# Designing a minibinder against a DUF2383 domain-containing protein

This site asks a binder to cover a helical surface where glycines, which offer no side chain to grip, lie among aliphatic residues and methionines, with charges of both signs nearby. The target is a DUF2383 domain-containing protein from the Terrabacteria group, and the binder has 64 residues in three helices. All structures and changes in binding described here are computed, and none has been checked by measurement.

Target sequence: MVEEKELIKHIYKDSEMGSYTIEVLLKDLKDKDNKIKKYAQELLNQYQEFTKRSKEYLKCDELPKVGRLNKVGARIGINKEIEEDNSDSRIADMLIKGLSMGSIDMEKKIVDYKNVAGKDSLRLASDFQNFQKAAIEKLKEYL

Starting binder: EDEEDIKKLAKALLKALKKAGIDEDDYKELENAFDNYDDDDDDDSDYNWFIFFAMLILKRLKKK

Folding the sequences together gives this model.
Amino acid sequence: MVEEKELIKHIYKDSEMGSYTIEVLLKDLKDKDNKIKKYAQELLNQYQEFTKRSKEYLKCDELPKVGRLNKVGARIGINKEIEEDNSDSRIADMLIKGLSMGSIDMEKKIVDYKNVAGKDSLRLASDFQNFQKAAIEKLKEYL
Amino acid sequence: EDEEDIKKLAKALLKALKKAGIDEDDYKELENAFDNYDDDDDDDSDYNWFIFFAMLILKRLKKK
């Protein structure tokens, strides 16, 4: 259904944005010994997995794009944060805040589509939100 | 409606970044992205990440 695809498109876009964000972060940390880097790679792998799972439900011409404004904003914002303070604690704080916003957005989408989306799409959305929540809890270990 | 309100907020944040002294090359890149923003859907999330990161940048600039 069209409404079910909007839920899946949201997961696709948000996981793709998450992938981009973590890629930028890891690039900025390339020459640094941060302990968080290993977990950030795990986050990237998980975001990419959700992108792949979401893609299975969409036609090629239905794949939404993360806008350039969001990507440029993320790159400049992450670069400036790492330039000022590249500690694991500050990185975790930034990621927790971003994941928290994403988790709230995902909750709103689940509520909005609960009665119209199919079982598989709601399961994918729930899995993605559980990933976001688990990531938030794990990241707290680095604060 | 909600999309127009979010776009107005994004534009206000872009202007605030300029006033706060963001690097000129960074501002030009953001301005270019804002002016040529290709919005293919009605999802407010297209601006949400820019807003999130713009607030982060602005907070850093205003601590000076």

Each trial makes substitutions in the parent sequence, meaning the best binder so far.

## Helices 2 and 3 across the target face

Trial 1 combines L17→I, away from the interface in helix 1, with F34→V in helix 2 and N48→E in helix 3. F34 rests on target L69, while N48 only grazes the target. Together they leave predicted binding about the same, and the parent sequence stays. V34 still reaches target L69, and E48 meets target M101 but sits near the like-charged D105, so gain and cost may cancel.

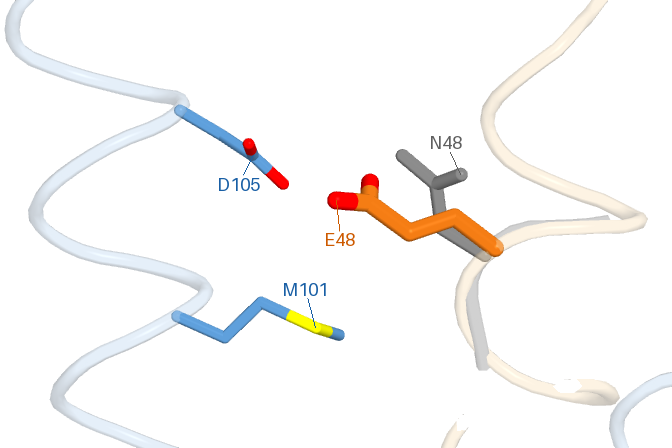
N48→E beside target M101 and D105, with the old side chain gray, the new one orange and target residues blue. In every panel, a dashed line is a polar contact in that particular model; only those that persist from model to model count as bonds in the text.

Trial 2 makes F34→Y, F52→L, F53→L and L56→Y. F34 touches target L69, F52 covers target K97, G98 and M101, F53 covers target G73, A74 and I78, and L56 meets target M94. Introduced into this binder, the set is a large setback for predicted binding. No reliable pose emerges, but leucines may cover the glycines less well than flat rings do.

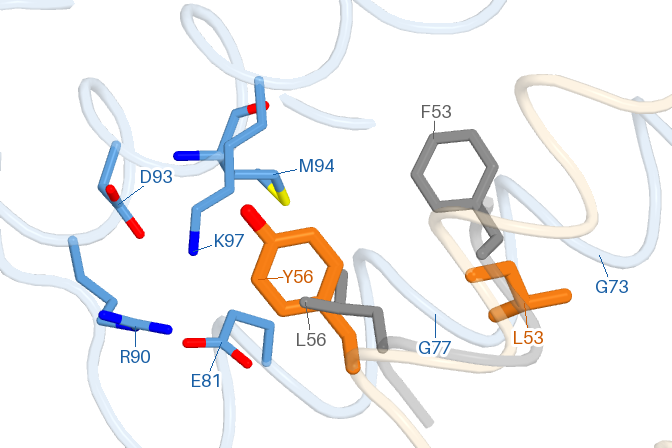
F53→L and L56→Y, with target G73, G77, E81 and M94.

Trial 3 makes L30→F, N32→D, S45→A and I57→R. L30 lies on target V72 and I76, N32 hydrogen-bonds to target R68, S45 makes little contact, and I57 lies on target I76 and G77. Predicted affinity trails far behind that of the parent sequence. D32 and R57 form salt bridges with target R68 and E84 respectively, which perhaps cannot repay the altered nonpolar packing around target I76.

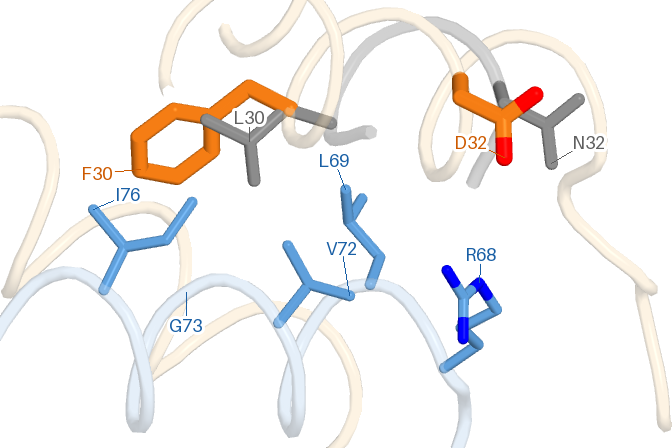
L30→F and N32→D, with target R68, V72, G73 and I76.

Trial 4 enters N32→L, A33→F, Y37→H and L61→I. N32 bonds to target R68, A33 touches target R68 and L69, Y37 touches target G67 and L69, and L61 has no lasting contact. The predicted verdict is an impaired binder. F33 adds target V72, but positions 32 and 37 disengage and salt bridges to target K13 and K109 disappear, possibly because the bulky ring disturbs the fit.

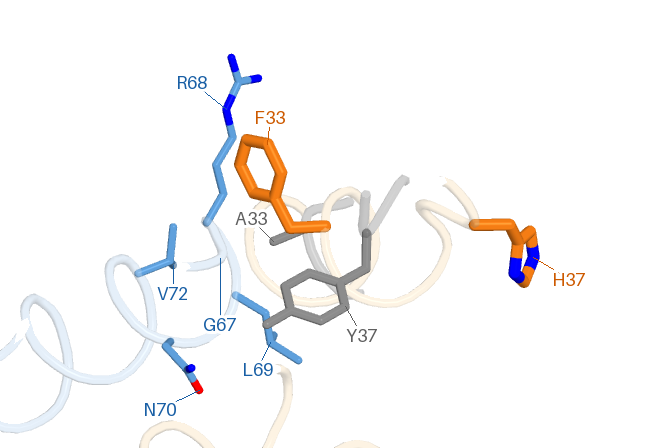
A33→F and Y37→H, with target G67, R68, L69 and V72.

## Target G73 and its neighbors

Trial 5 makes N32→D, F34→V and F53→W, replacing partners of target R68, L69 and the G73 patch respectively. With these three, predicted binding suffers. W53 extends to target T21 and M94, but D32 and V34 hardly reach their partners. The looser contact along helix 2 may outweigh the larger ring.

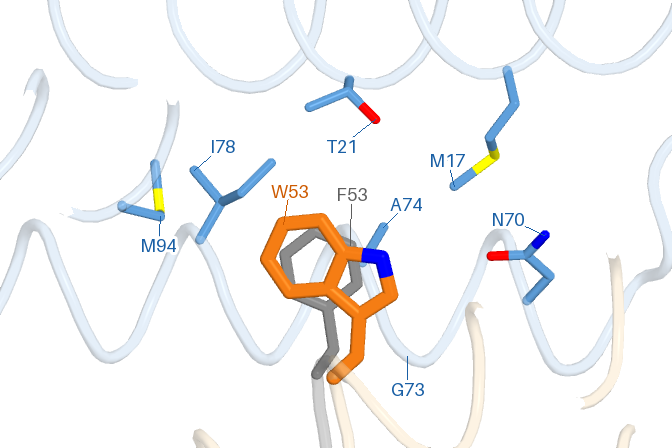
F53→W among target T21, G73, A74, I78 and M94.

Trial 6 makes D26→E, L30→M and N32→R in helix 2, where D26 and L30 share target I76 and N32 bonds to target R68. The variant is predicted to bind about as well as the parent sequence, which is retained. E26 and M30 keep target I76, and a salt bridge from E26 to target K80 may offset the bond lost at position 32.

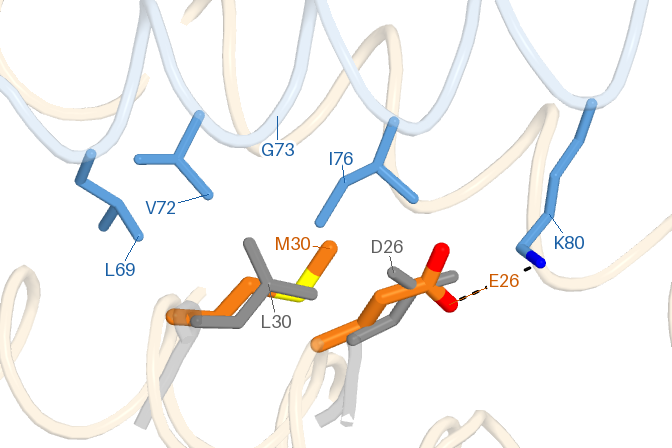
L30→M and D26→E, with target V72, I76 and K80.

Trial 7 brings us to Y37→A, F53→W and K63→S. Y37 touches target G67 and L69, F53 covers the target's G73 patch, and K63 has no lasting contact. The combination helps predicted binding, and all three substitutions enter the parent sequence. A37 loses contact, while W53 keeps the patch, reaches target T21 and hydrogen-bonds to target N70. The broad indole and its NH plausibly contribute, although trial 5 shows that tryptophan here does not guarantee a gain.

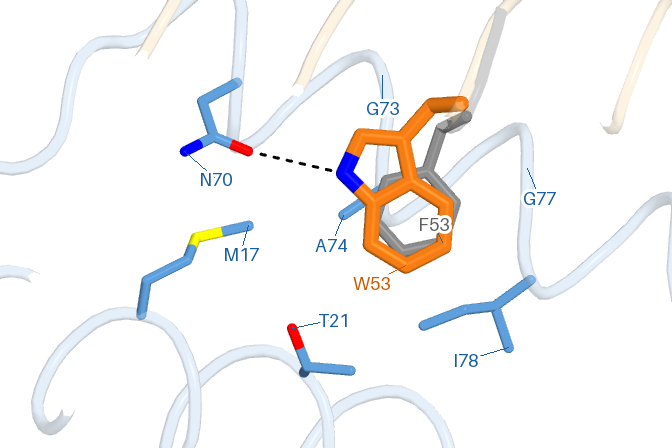
F53→W among target T21, N70, G73, A74 and I78.

## The aromatic face of helix 3 and its charged rim

Trial 8 makes E29→M, A33→Y, F50→W and R60→Y. E29 and R60 form salt bridges with target R75 and E81 respectively, while A33 and F50 both touch target L69. In this binder, the set is a severe setback for modelled binding. The complex cannot be placed with confidence, so lost charge pairing and crowding are only possible causes.

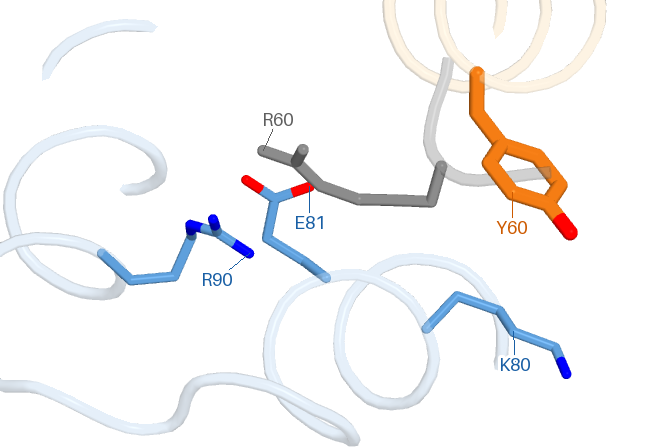
R60→Y overlaid on the parent's pose, near target K80, E81 and R90.

Trial 9 makes D43→Q, W53→S and R60→I. Loop residue D43 pairs with target K13, W53 covers the target's G73 patch, and R60 pairs with target E81. Expected affinity falls far below that of the parent sequence. Both salt bridges vanish and S53 touches only target G73, probably because serine is too small to span the patch.

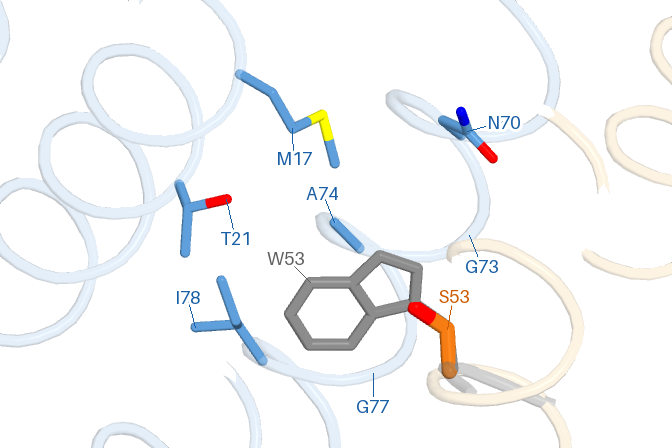
W53→S among target T21, N70, G73, A74 and I78.

Trial 10 enters D26→S, W49→F and F52→V. D26 touches target I76, while W49 and F52 share target G98 and M101. The computed verdict is an impaired binder. S26 keeps its contact, but F49 loses target G102 and V52 retains only target M101, suggesting that smaller side chains leave this glycine-bearing helix underfilled.

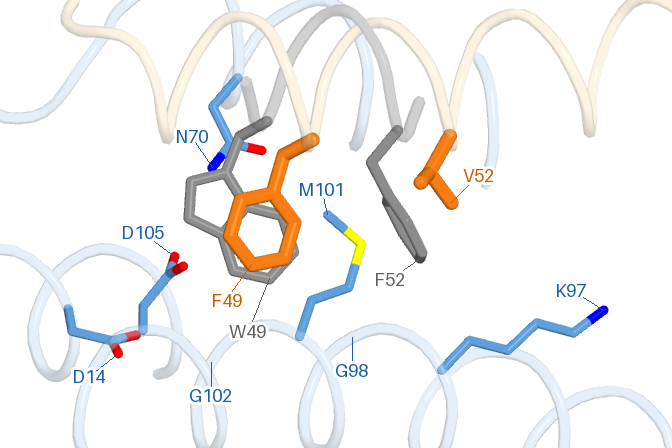
W49→F and F52→V, with target K97, G98, M101 and G102.

Trial 11 makes L30→W, F52→D and L56→R. L30 meets target V72 and I76, F52 lies over target G98, and L56 touches target E81 and M94. Here predicted binding suffers badly, and no dependable pose is found. Charges at two nonpolar positions and extra bulk at position 30 could each be responsible.

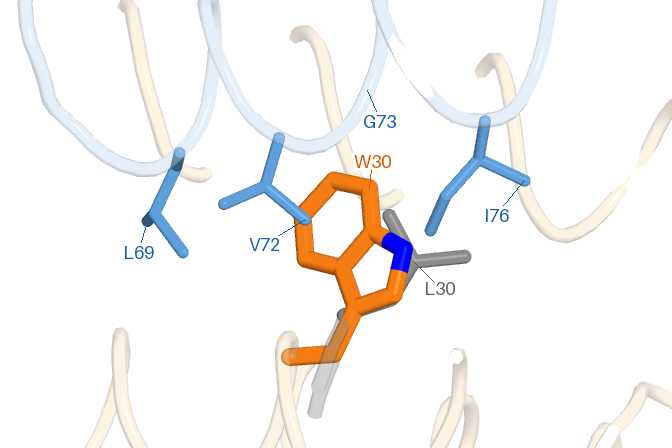
L30→W, with target L69, V72, G73 and I76.

Trial 12 makes L9→E away from the target, F34→V against target L69, and L56→I against target E81 and M94. The variant is about level with the parent sequence in predicted binding and is not carried forward. V34 keeps its partner and I56 loses target M94, suggesting some latitude at both positions.

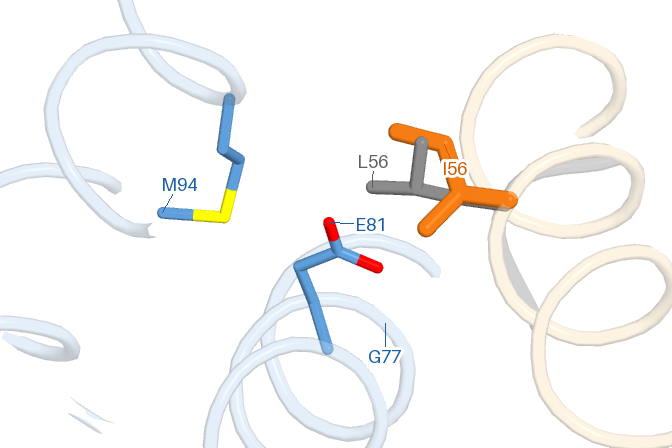
L56→I, with target G77, E81 and M94.

## The binder loop and the target ridge from G67 to I76

Trial 13 makes D26→E, L30→N and I57→T, all at positions touching target I76. Modelled affinity trails that of the parent sequence by a wide margin, with no trustworthy pose. Since E26 is tolerated in trial 6, the likelier cause is placing polar groups at 30 and 57 against a hydrocarbon side chain.

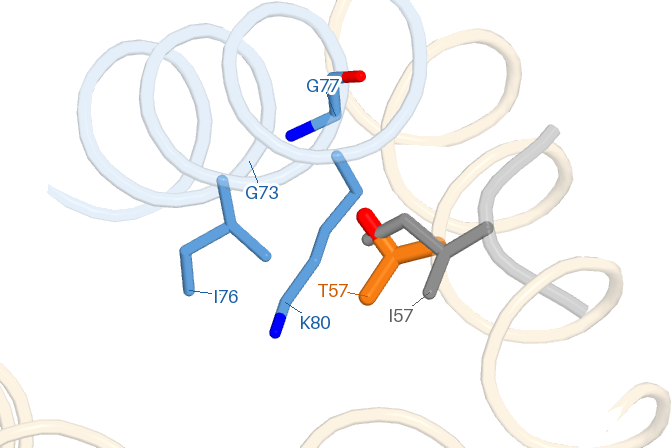
I57→T, with target G73, I76, G77 and K80.

Trial 14 enters A33→W, D40→F and F50→L. A33 sits against target R68, L69 and V72, D40 grazes target R68, and F50 rests on target L69. The predicted verdict is a greatly impaired binder. F40 and L50 touch target L69, but W33 does not, and binder N32 and F34 lose their contacts. Tryptophan may be too large for helix 2 to sit closely.

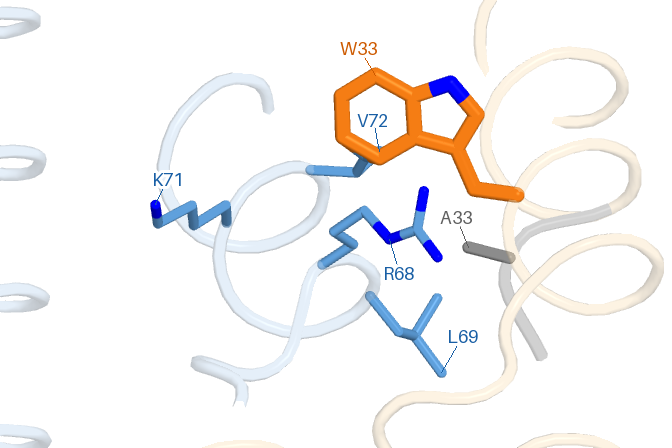
A33→W, with target R68, L69, K71 and V72.

Trial 15 makes D43→H, F50→H, F52→Y and I57→V, replacing partners of target K13, L69, G98 and I76 respectively. With this set, computed binding suffers. Y52 hydrogen-bonds to the backbone of target M94 but leaves G98, H43 has no salt bridge, and V57 loses target G77. The new bond probably does not cover these losses.

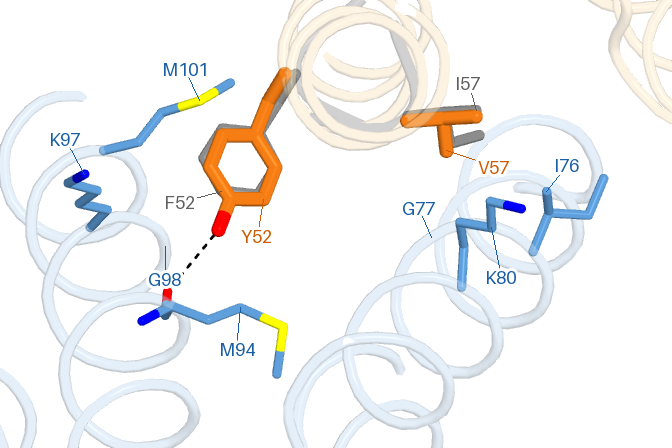
F52→Y and I57→V, with target I76, G77, M94, G98 and M101.

Trial 16 makes E3→I and I6→L in helix 1, away from the interface, along with N32→D and D42→S. N32 bonds to target R68, and loop residue D42 touches target G67. The variant is predicted to be a stronger binder and becomes the parent sequence, with all four substitutions. Of the new residues, only S42 even brushes the target, at L69. Elsewhere, binder N36 and D40 engage target R68, and D26 pairs with target K80. The benefit may be indirect, and no single substitution can take the credit.

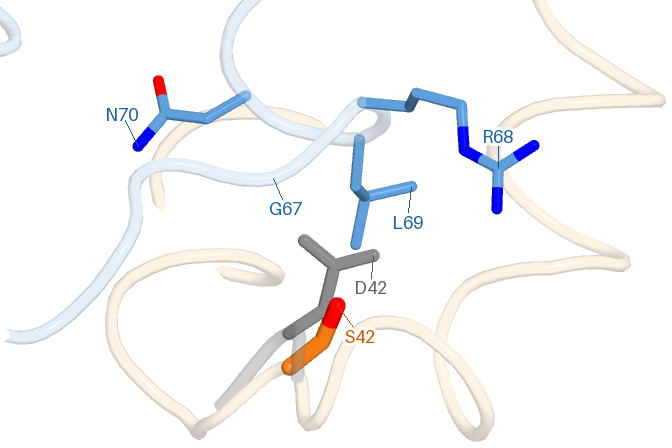
D42→S beside target G67, R68, L69 and N70.

## The flanks at target R68, K80 and E81

Trial 17 makes D26→G, L30→K and D40→Q. D26 engages target I76 and K80, L30 covers target V72 and I76, and D40 forms a salt bridge with target R68. Predicted affinity lags far behind that of the parent sequence. The binder shifts and all three positions lose contact, plausibly because removing two acids and adding a lysine suits this basic, partly nonpolar ridge poorly.

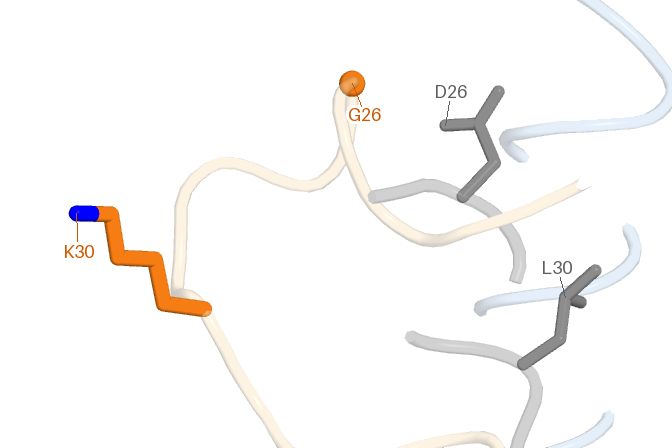
L30→K and D26→G, with the parent binder overlaid on the variant's pose and no target residue drawn.

Trial 18 makes D26→N, L30→A, A33→P and R60→K. D26 and L30 share target I76, A33 touches target R68 and V72, and R60 pairs with target E81. The variant is expected to be a much weaker binder than the parent sequence. Its pose is uncertain, but proline may distort helix 2 while alanine removes packing.

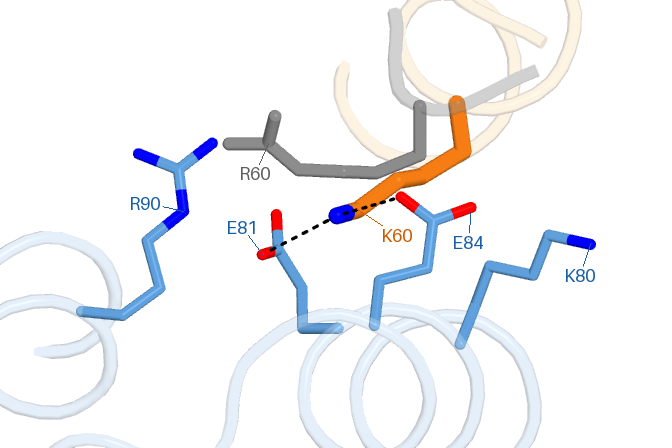
R60→K near target K80, E81, E84 and R90.

Trial 19 brings us to A37→V, D43→E, F50→M and R60→M. A37 grazes target L69, F50 rests on it, and D43 and R60 pair with target K13 and E81 respectively. The set greatly hurts predicted binding. The binder moves, E43 pairs with target K109 instead, M50 leaves target L69, and M60 lies against target K80, E81 and E84 without a charge. Lost salt bridges, including that of binder D40 with target R68, probably contribute.

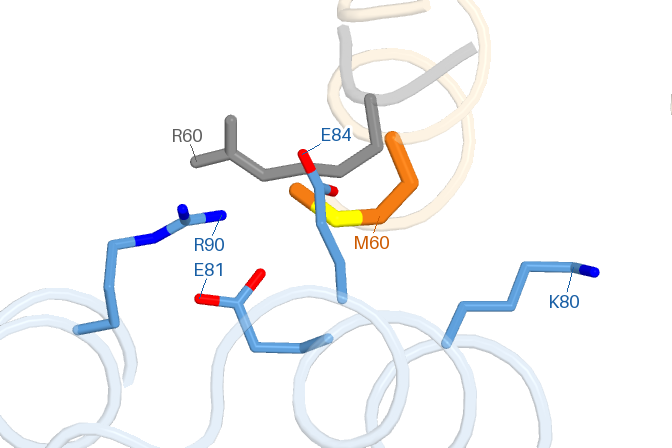
R60→M near target K80, E81, E84 and R90.

## The whole interface

The best design comes from trial 16 and carries E3→I, I6→L, N32→D, Y37→A, D42→S, F53→W and K63→S. It is predicted to bind better than the starting binder, with a confidently modelled interface.

Final binder: EDIEDLKKLAKALLKALKKAGIDEDDYKELEDAFDNADDDDSDDSDYNWFIFWAMLILKRLKSK

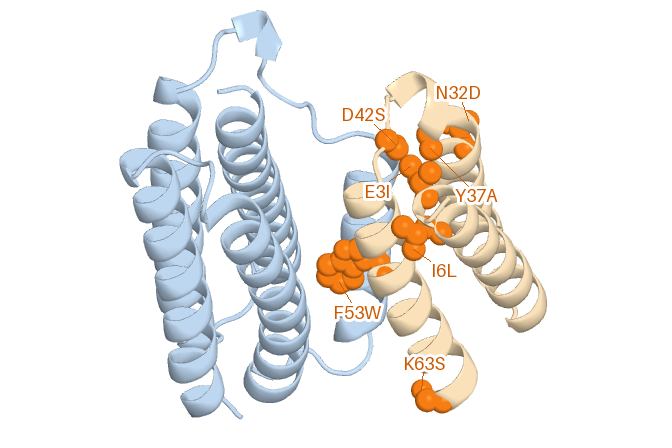
The final complex, with the target pale blue, the binder pale orange and substituted side chains as orange spheres.

The predictions favor broad aromatic side chains on binder helix 3, with W53 over target G73, A74 and G77, W49 and F52 over target G98 and M101, and F50 against target L69. They favor medium-sized nonpolar residues, binder L30 and I57, around target I76, and a small alanine at binder position 33. At the rim they favor complementary charges, with binder D26, E29 and D40 facing target K80, R75 and R68 respectively, binder D43 and D46 facing target K13, and binder R60 facing target E81.

Because the substitutions come in groups, lessons about single positions remain inferences. With that caution, the predictions argue against shrinking the binder's aromatics at 49, 52 and 53, placing polar residues at 30 or 57, putting bulk or proline at 33, and replacing F50 or R60.